# Tuning a minibinder against a LuxR-family regulator

The target, from a Chitinophagaceae LuxR-family two-component transcriptional regulator: MNNFSIIIVDDHQLFIEGLTALLRANDYNVMGFANSGKALLEQLETQHPDLLLMDIGMKEMDGVELSAEVKKRYPEIKILIISMHAKRVYLEKLIEAGVEGYILKSASDEELKTAIYSIVNGGTYFSSQVSDSILQNMLGRNHQPDVILTPREKDVLKLIAEGMNTKEIAASLFISVNTVESHRKNVLLKTGLKNVAHLIRWAFENGHL

The starting 74-residue binder: MSREEELRDFRRKQAAKFAFRVAQKAEKAEVVAKLLRRHGLSPEEIAEEVAEMFKEMLERFARSFKEDFKKFLQ

The predicted pose of the binder on its target:
Amino acid sequence: MNNFSIIIVDDHQLFIEGLTALLRANDYNVMGFANSGKALLEQLETQHPDLLLMDIGMKEMDGVELSAEVKKRYPEIKILIISMHAKRVYLEKLIEAGVEGYILKSASDEELKTAIYSIVNGGTYFSSQVSDSILQNMLGRNHQPDVILTPREKDVLKLIAEGMNTKEIAASLFISVNTVESHRKNVLLKTGLKNVAHLIRWAFENGHL
Amino acid sequence: MSREEELRDFRRKQAAKFAFRVAQKAEKAEVVAKLLRRHGLSPEEIAEEVAEMFKEMLERFARSFKEDFKKFLQ
């Protein structure tokens, strides 16, 4: 079962090392790694793994494009995408490219092993967090907080989630920087988030940054 | 597998699992720290948020270890 070969594709060396250690401790055959799409494509000229564990967010190459290229040249190679956060548009394009799975980089070691097992046995694996996001979008449902925010608080929260800083928000809403800060404080109080750092982290984790 | 081999195997798997979870969190913390700096937060504020991220990871690992160790002792 664990004799199939794996190449890890990621531009973050520490993640490669931690993932390699995990896989090898569980008797998976990690035959190598690639830090870029170019390096991967060069390796594939002489080495054909059974499975690629591929990061979607590498700086120098679009992971969707790389996945499509690998599938075109080497249709027998299975691909499990690992992503920092779920974005619906990437998932749809990756499914069209023919990848066998998609999980988050925050996935547990158990989820990772389950995903690999399914794919090696001819199946697919798309994490429940990703599948739920697709289903809710197809049904026209949006996540709504239990918290009641004023219209301006919602405006500020939305612009924070879009990556705007205080000056940009103030300019966009035609209000003072001090007024933006007041709305941010009220949003934090109402949501229970500890501070602006938690709010920014929340926005990143939910795919708004 | 002898008892000694079982203990060695348990240790090796737990160490690898921990290394993996550290690597996962470290990558995310790097991205978060850069975003917080771009938004003008102070080094102290950034360090506090990163420390919180690691505390969360350690708590999850400890719970997982507890369950694994209980199974090993049985």

The binder's first helix runs from a hydrophobic target patch (L14, F15, L19, L22), past target K105 and D109, to another around target I200 and F204. Its second helix meets target H198 and R201. All structures and binding effects here come from computation, not measurement. Each round mutates the incumbent, the best binder so far.

## Round 1

Q: If A16K, A23I, A26K and E49L were the only differences from the incumbent, would predicted binding stay the same?

A: No, it would fall sharply. Three alanines facing target A21 and L14 grow, and E49 gives up the carboxylate that bonds to target H198 and R201. No reliable pose emerges, so crowding and lost pairing are only possible causes.

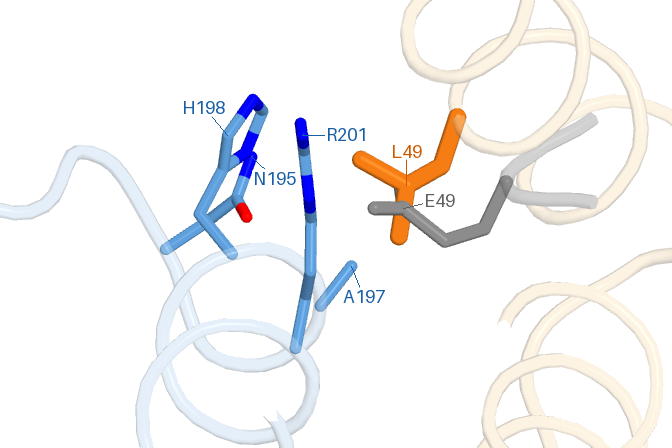
E49L near target H198 and R201, with the old side chain gray, the new orange and target residues blue. Only one of the repeated predictions is pictured each time, with dashes for its possible hydrogen bonds; some don't hold up in repeat predictions, and the text doesn't count them.

## Round 2

Q: Do K28E and E30N weaken predicted binding?

A: No, it looks unaffected, and the incumbent stays. Position 28 loses its salt bridge to target E205 but still touches target F204, while E30 only grazed target H12. Neither original charge seems essential.

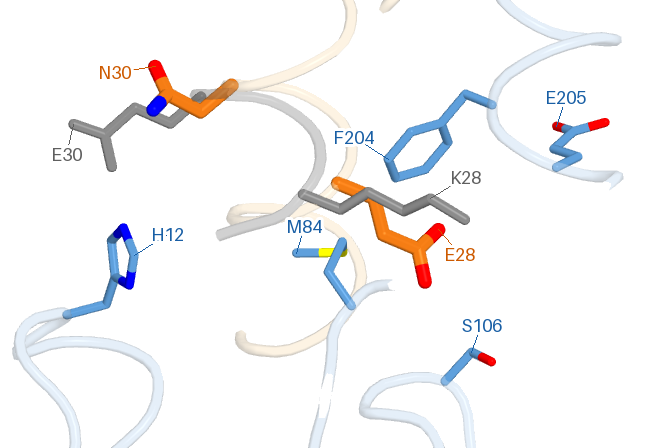
K28E and E30N near target H12, M84, F204 and E205.

## Round 3

Q: Would the binder be expected to bind better or worse after A16G and L36M?

A: Better, and both are kept. G16 skims target G18, A21, L22 and A25, while flexible M36 retains leucine's packing against target A197 and I200. Binder R12 gains a salt bridge to target D27. Removing a methyl may let the helix settle closer, though neither mutation is tested alone.

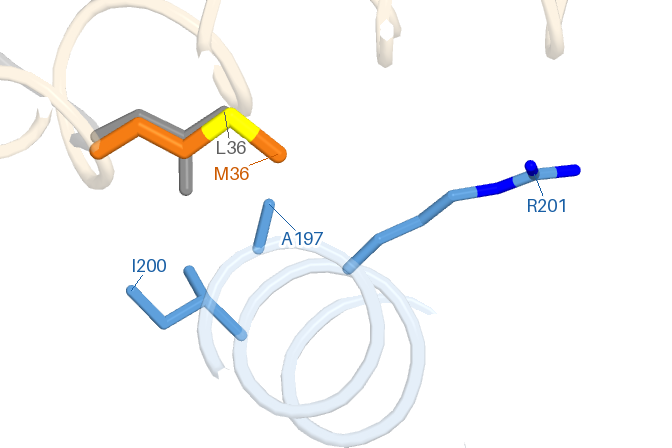
L36M beside target A197, I200 and R201.

## Round 4

Q: Is the R12Y, K13A, A19M, R21M variant predicted to be a poorer binder than the incumbent?

A: Yes, a poorer one. Y12 loses arginine's backbone hydrogen bonds and its bridge to target D27, and M21 loses the bridge to target D109. Position 13 stays marginal, and M19's new contact with target A21 apparently cannot compensate.

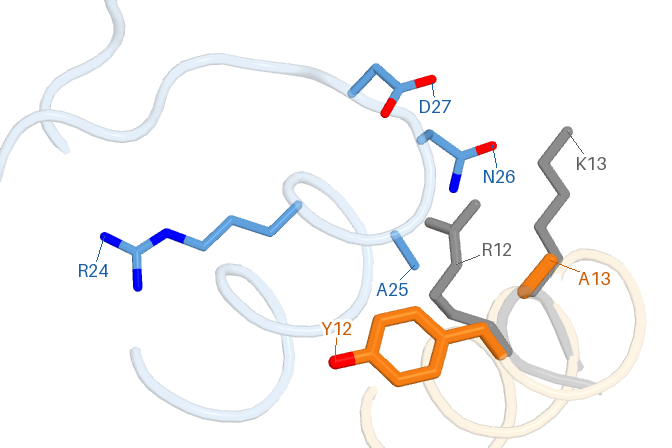
R12Y and K13A beside target R24, A25, N26 and D27.

## Round 5

Q: With only E27L and V50A changed, would computed binding stay the same?

A: No, it would increase, and both carry forward. E27 bonded to target H12 and K105 but sat near the like charge of target D10. Leucine still packs against target H12, M84 and K105 and adds target F15, suggesting that this pocket suits a nonpolar group. Position 50 makes no lasting target contact either way.

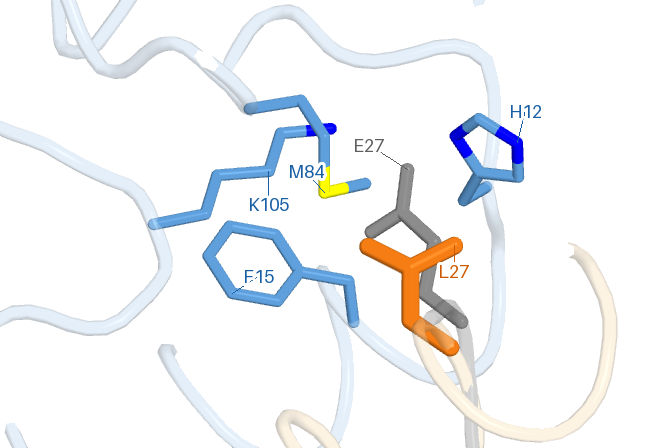
E27L among target H12, F15, M84 and K105.

## Round 6

Q: Do G16A, R21Y, Q24H and M53R weaken modelled binding?

A: Yes, greatly. H24 packs against the target's K105 loop but loses glutamine's hydrogen bonds to its backbone. R53 puts positive charge beside target R201, whose bridge to binder E56 disappears. Y21 trades a salt bridge with target D109 for a hydrogen bond, and A16 restores the methyl against target A21. Any of these could contribute.

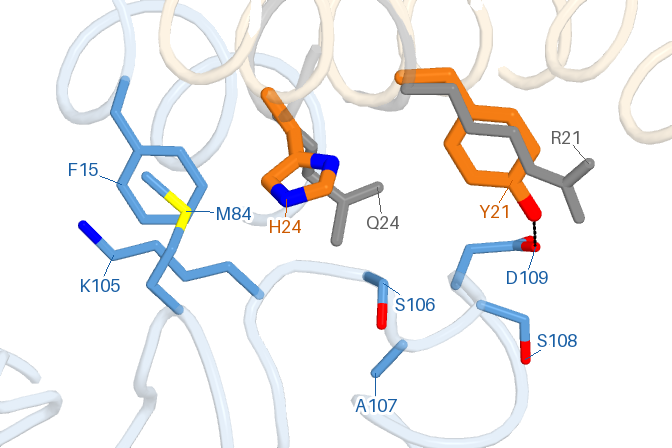
Q24H and R21Y beside target F15 and the K105 to D109 stretch.

## Round 7

Q: Would predicted binding be better or worse after G16L and L41M?

A: Far worse, with no trustworthy pose. Leucine may not fit where G16 approaches the target helix, although replacing loop residue L41, which rests on target A197, could also matter.

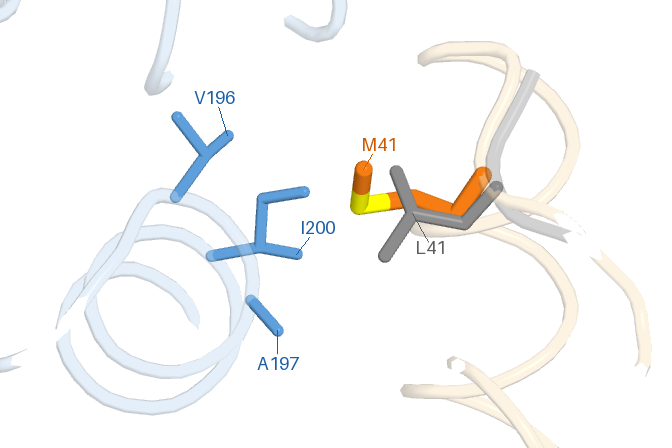
L41M near target V196, A197 and I200.

## Round 8

Q: Is the K13V, G16Y, R38Q, H39I variant expected to bind more poorly than the incumbent?

A: Yes, much more poorly, and the model cannot place it reliably. K13 and R38 made only glancing contacts. Likelier causes are bulk at 16 and isoleucine's inability to replace the hydrogen bond from H39 to target I160's backbone.

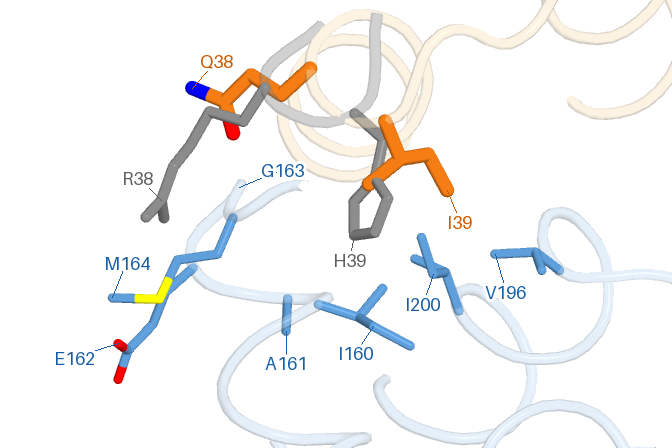
H39I and R38Q near target I160, E162 and G163.

## Round 9

Q: If A50V and E52D were the only changes, would predicted binding hold steady?

A: Yes, and the incumbent remains. Position 50 stays off the target, and the shorter D52 loses only faint contact with target H198 and R201.

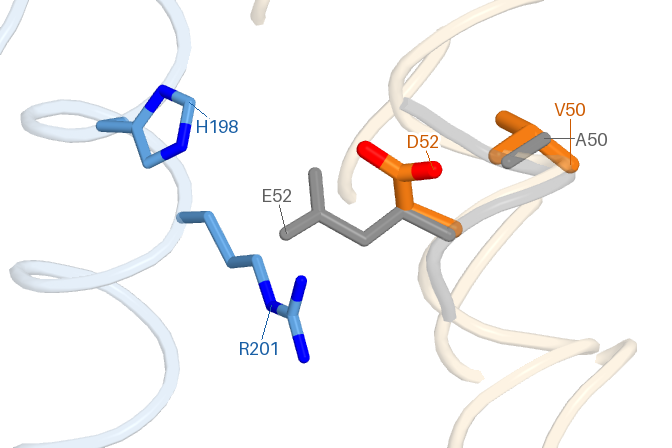
E52D and A50V with target H198 and R201.

## Round 10

Q: Do G16A, K17R, V31Y and H39Q weaken computed binding?

A: Yes, they do. R17 bridges to target D109, Y31 hydrogen-bonds to target A161's backbone, and Q39 bonds to target M164 and R184. However, with alanine back at 16, binder R12 loses its bridge to target D27, and binder F20 and V32 each lose a packing partner. The gains may come at the expense of overall fit.

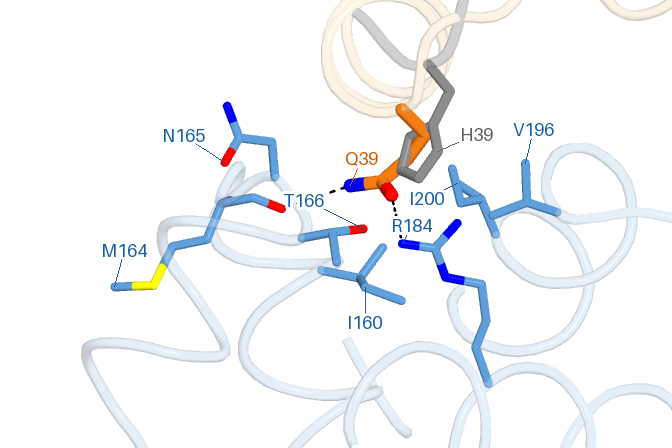
H39Q among target I160, M164, R184 and V196.

## Round 11

Q: Should the binder bind better or worse after V31P and E56A?

A: Worse, according to the prediction. P31 still touches target F204, but proline lacks the backbone NH a helix needs, and neighbouring V32 loses contact with target R201. A56 also gives up the salt bridge to that arginine.

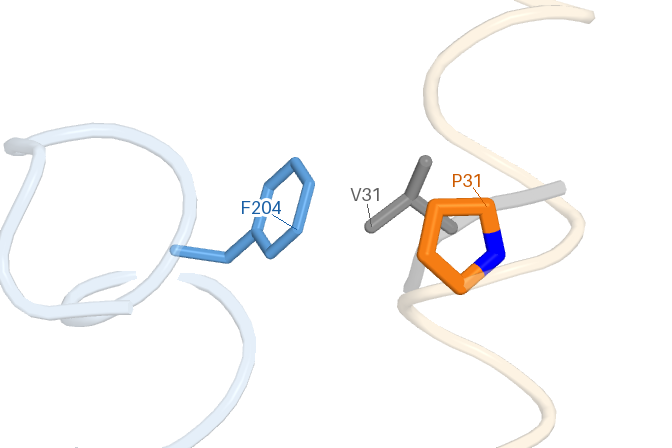
V31P against target F204.

## Round 12

Q: Is the Q24L, L35N variant a poorer binder in the model?

A: Yes, far poorer. L24 packs against target F15 and M84 but cannot hydrogen-bond to the backbone of target K105 and A107. N35 puts a polar amide against hydrophobic target I200 and L209. Both plausibly mismatch their surroundings.

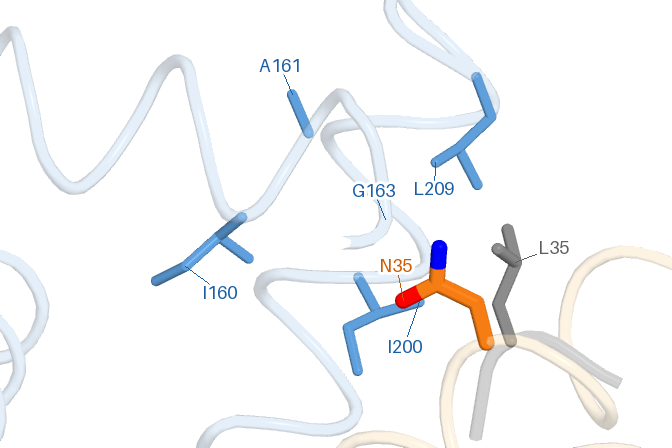
L35N near target A161, I200 and L209.

## Round 13

Q: With R11F, K25T, K28R and H39Q as the only differences, would predicted binding be unchanged?

A: No, it would increase, and all four are kept. Q39 still packs on target I160 and I200, while its hydrogen bond moves from the backbone of target I160 to that of target M164. R28 leaves target F204, and positions 11 and 25 have no lasting target contact. Q39 is a plausible contributor, but it also appeared in round 10's weaker variant and is never isolated.

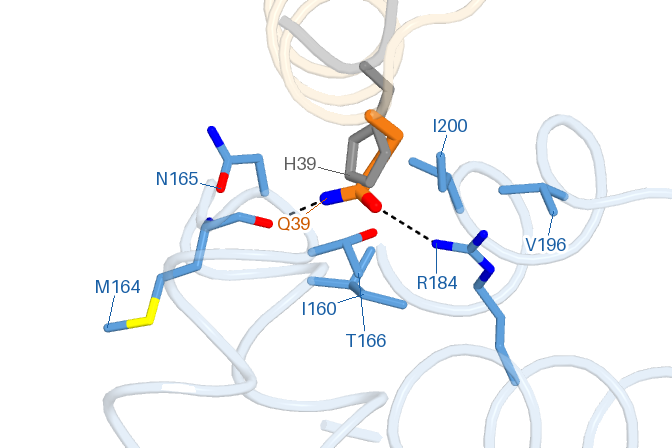
H39Q beside target I160, M164 and I200.

## Round 14

Q: Do G16Y, A19Y, L35Y and E52Y weaken predicted binding?

A: Yes, severely. Y16 and Y19 press against the target helix around A21, Y52 meets target H198, and Y35 abandons target A161 and I200 for F204. The rings find contacts but probably disrupt the close fit that smaller residues allow.

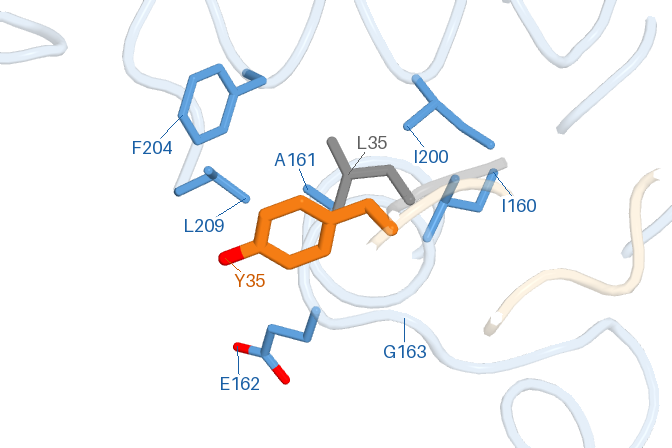
L35Y near target A161, I200 and F204.

## Round 15

Q: Would modelled binding be better or worse after R38K and K70E?

A: Neither, it should be similar, so the incumbent stands. K38 loses a backbone hydrogen bond to target G163 but preserves arginine's salt bridge to target E168. Position 70 lies off the interface.

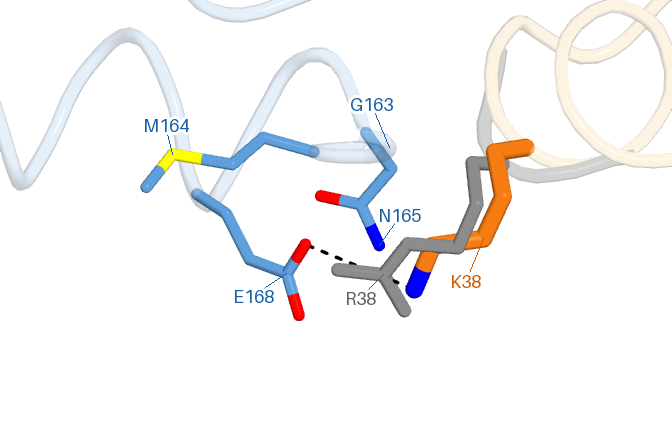
R38K beside target G163 and E168.

## Round 16

Q: Is the R21E, R28E variant predicted to be a poorer binder?

A: No, an equivalent one, and it is not adopted. E21 replaces the bridge to target D109 with a like-charge approach, while E28 touches target F204. Added packing by binder V32, L35 and Q39 may offset the loss, or that bridge may matter little.

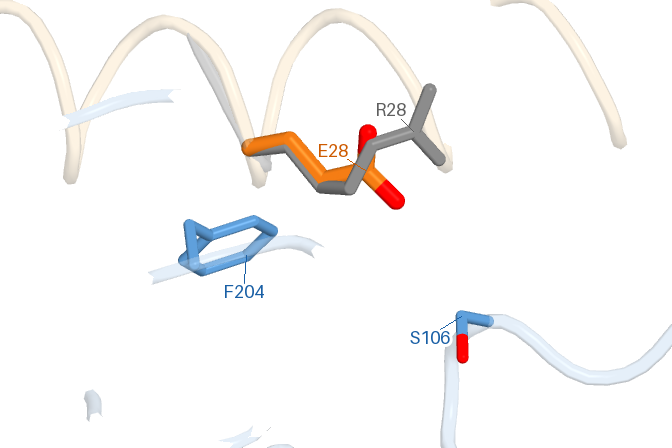
R28E near target S106 and F204.

## Round 17

Q: If only R12E and Q39E changed, would computed binding stay the same?

A: No, it would decrease. E12 loses the bridge to target D27 and the hydrogen bond to target A25's backbone. E39 gains a bridge to target R184 but loses its bond to target M164's backbone, perhaps because a carboxylate cannot donate hydrogen bonds as an amide does.

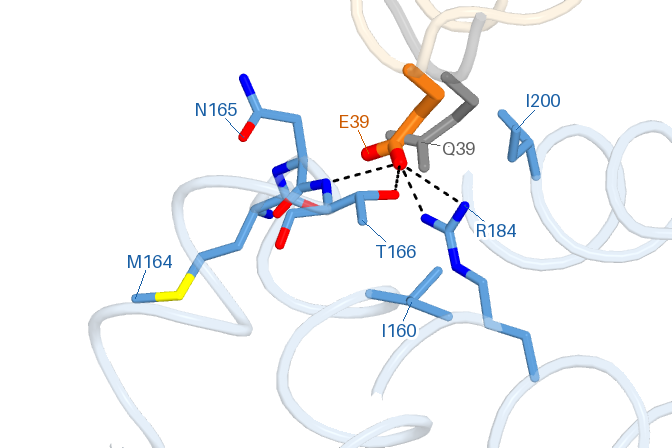
Q39E near target M164, R184 and I200.

## What this target wants

The best design is round 13's, predicted to bind far better than the start: MSREEELRDFFRKQAGKFAFRVAQTALRAEVVAKLMRRQGLSPEEIAEEAAEMFKEMLERFARSFKEDFKKFLQ

It carries R11F, A16G, K25T, E27L, K28R, L36M, H39Q and V50A.

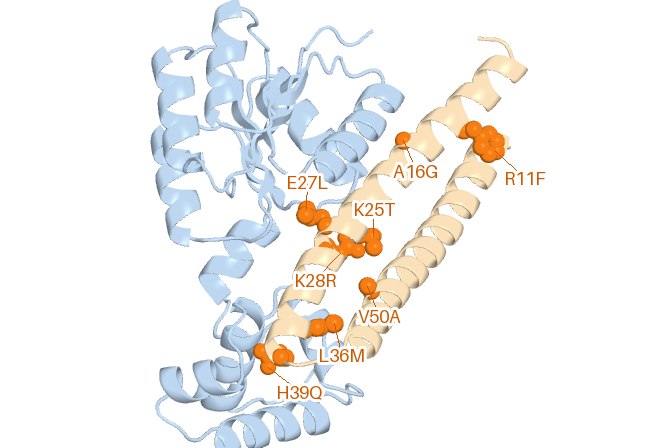
The final complex, with the target pale blue, the binder pale orange and side chains that differ from the start as orange spheres.

The predictions favor a nonpolar face along the binder's first helix. F20, A23 and L27 cover the patch around target L14 and F15, while V31, V32, L35 and M36, with loop residue L41, cover the region of target A197, I200 and F204. They also favor glycine at 16: every variant enlarging it fares worse, though always alongside other mutations.

Around this face, the favored polar groups have specific partners. Binder R12 pairs with target D27, Q24 and Q39 hydrogen-bond to target loop backbones, and a positive side chain at 38 meets target E168. Binder E49 and E56 pair with target R201, against which M53 packs. Binder positions 21, 28, 30, 50 and 70 appear more tolerant.

The predictions argue against bulk at binder position 16, proline within the helix, a polar or oversized residue at 35, positive charge beside target R201, and trading Q24's hydrogen bonds for extra packing.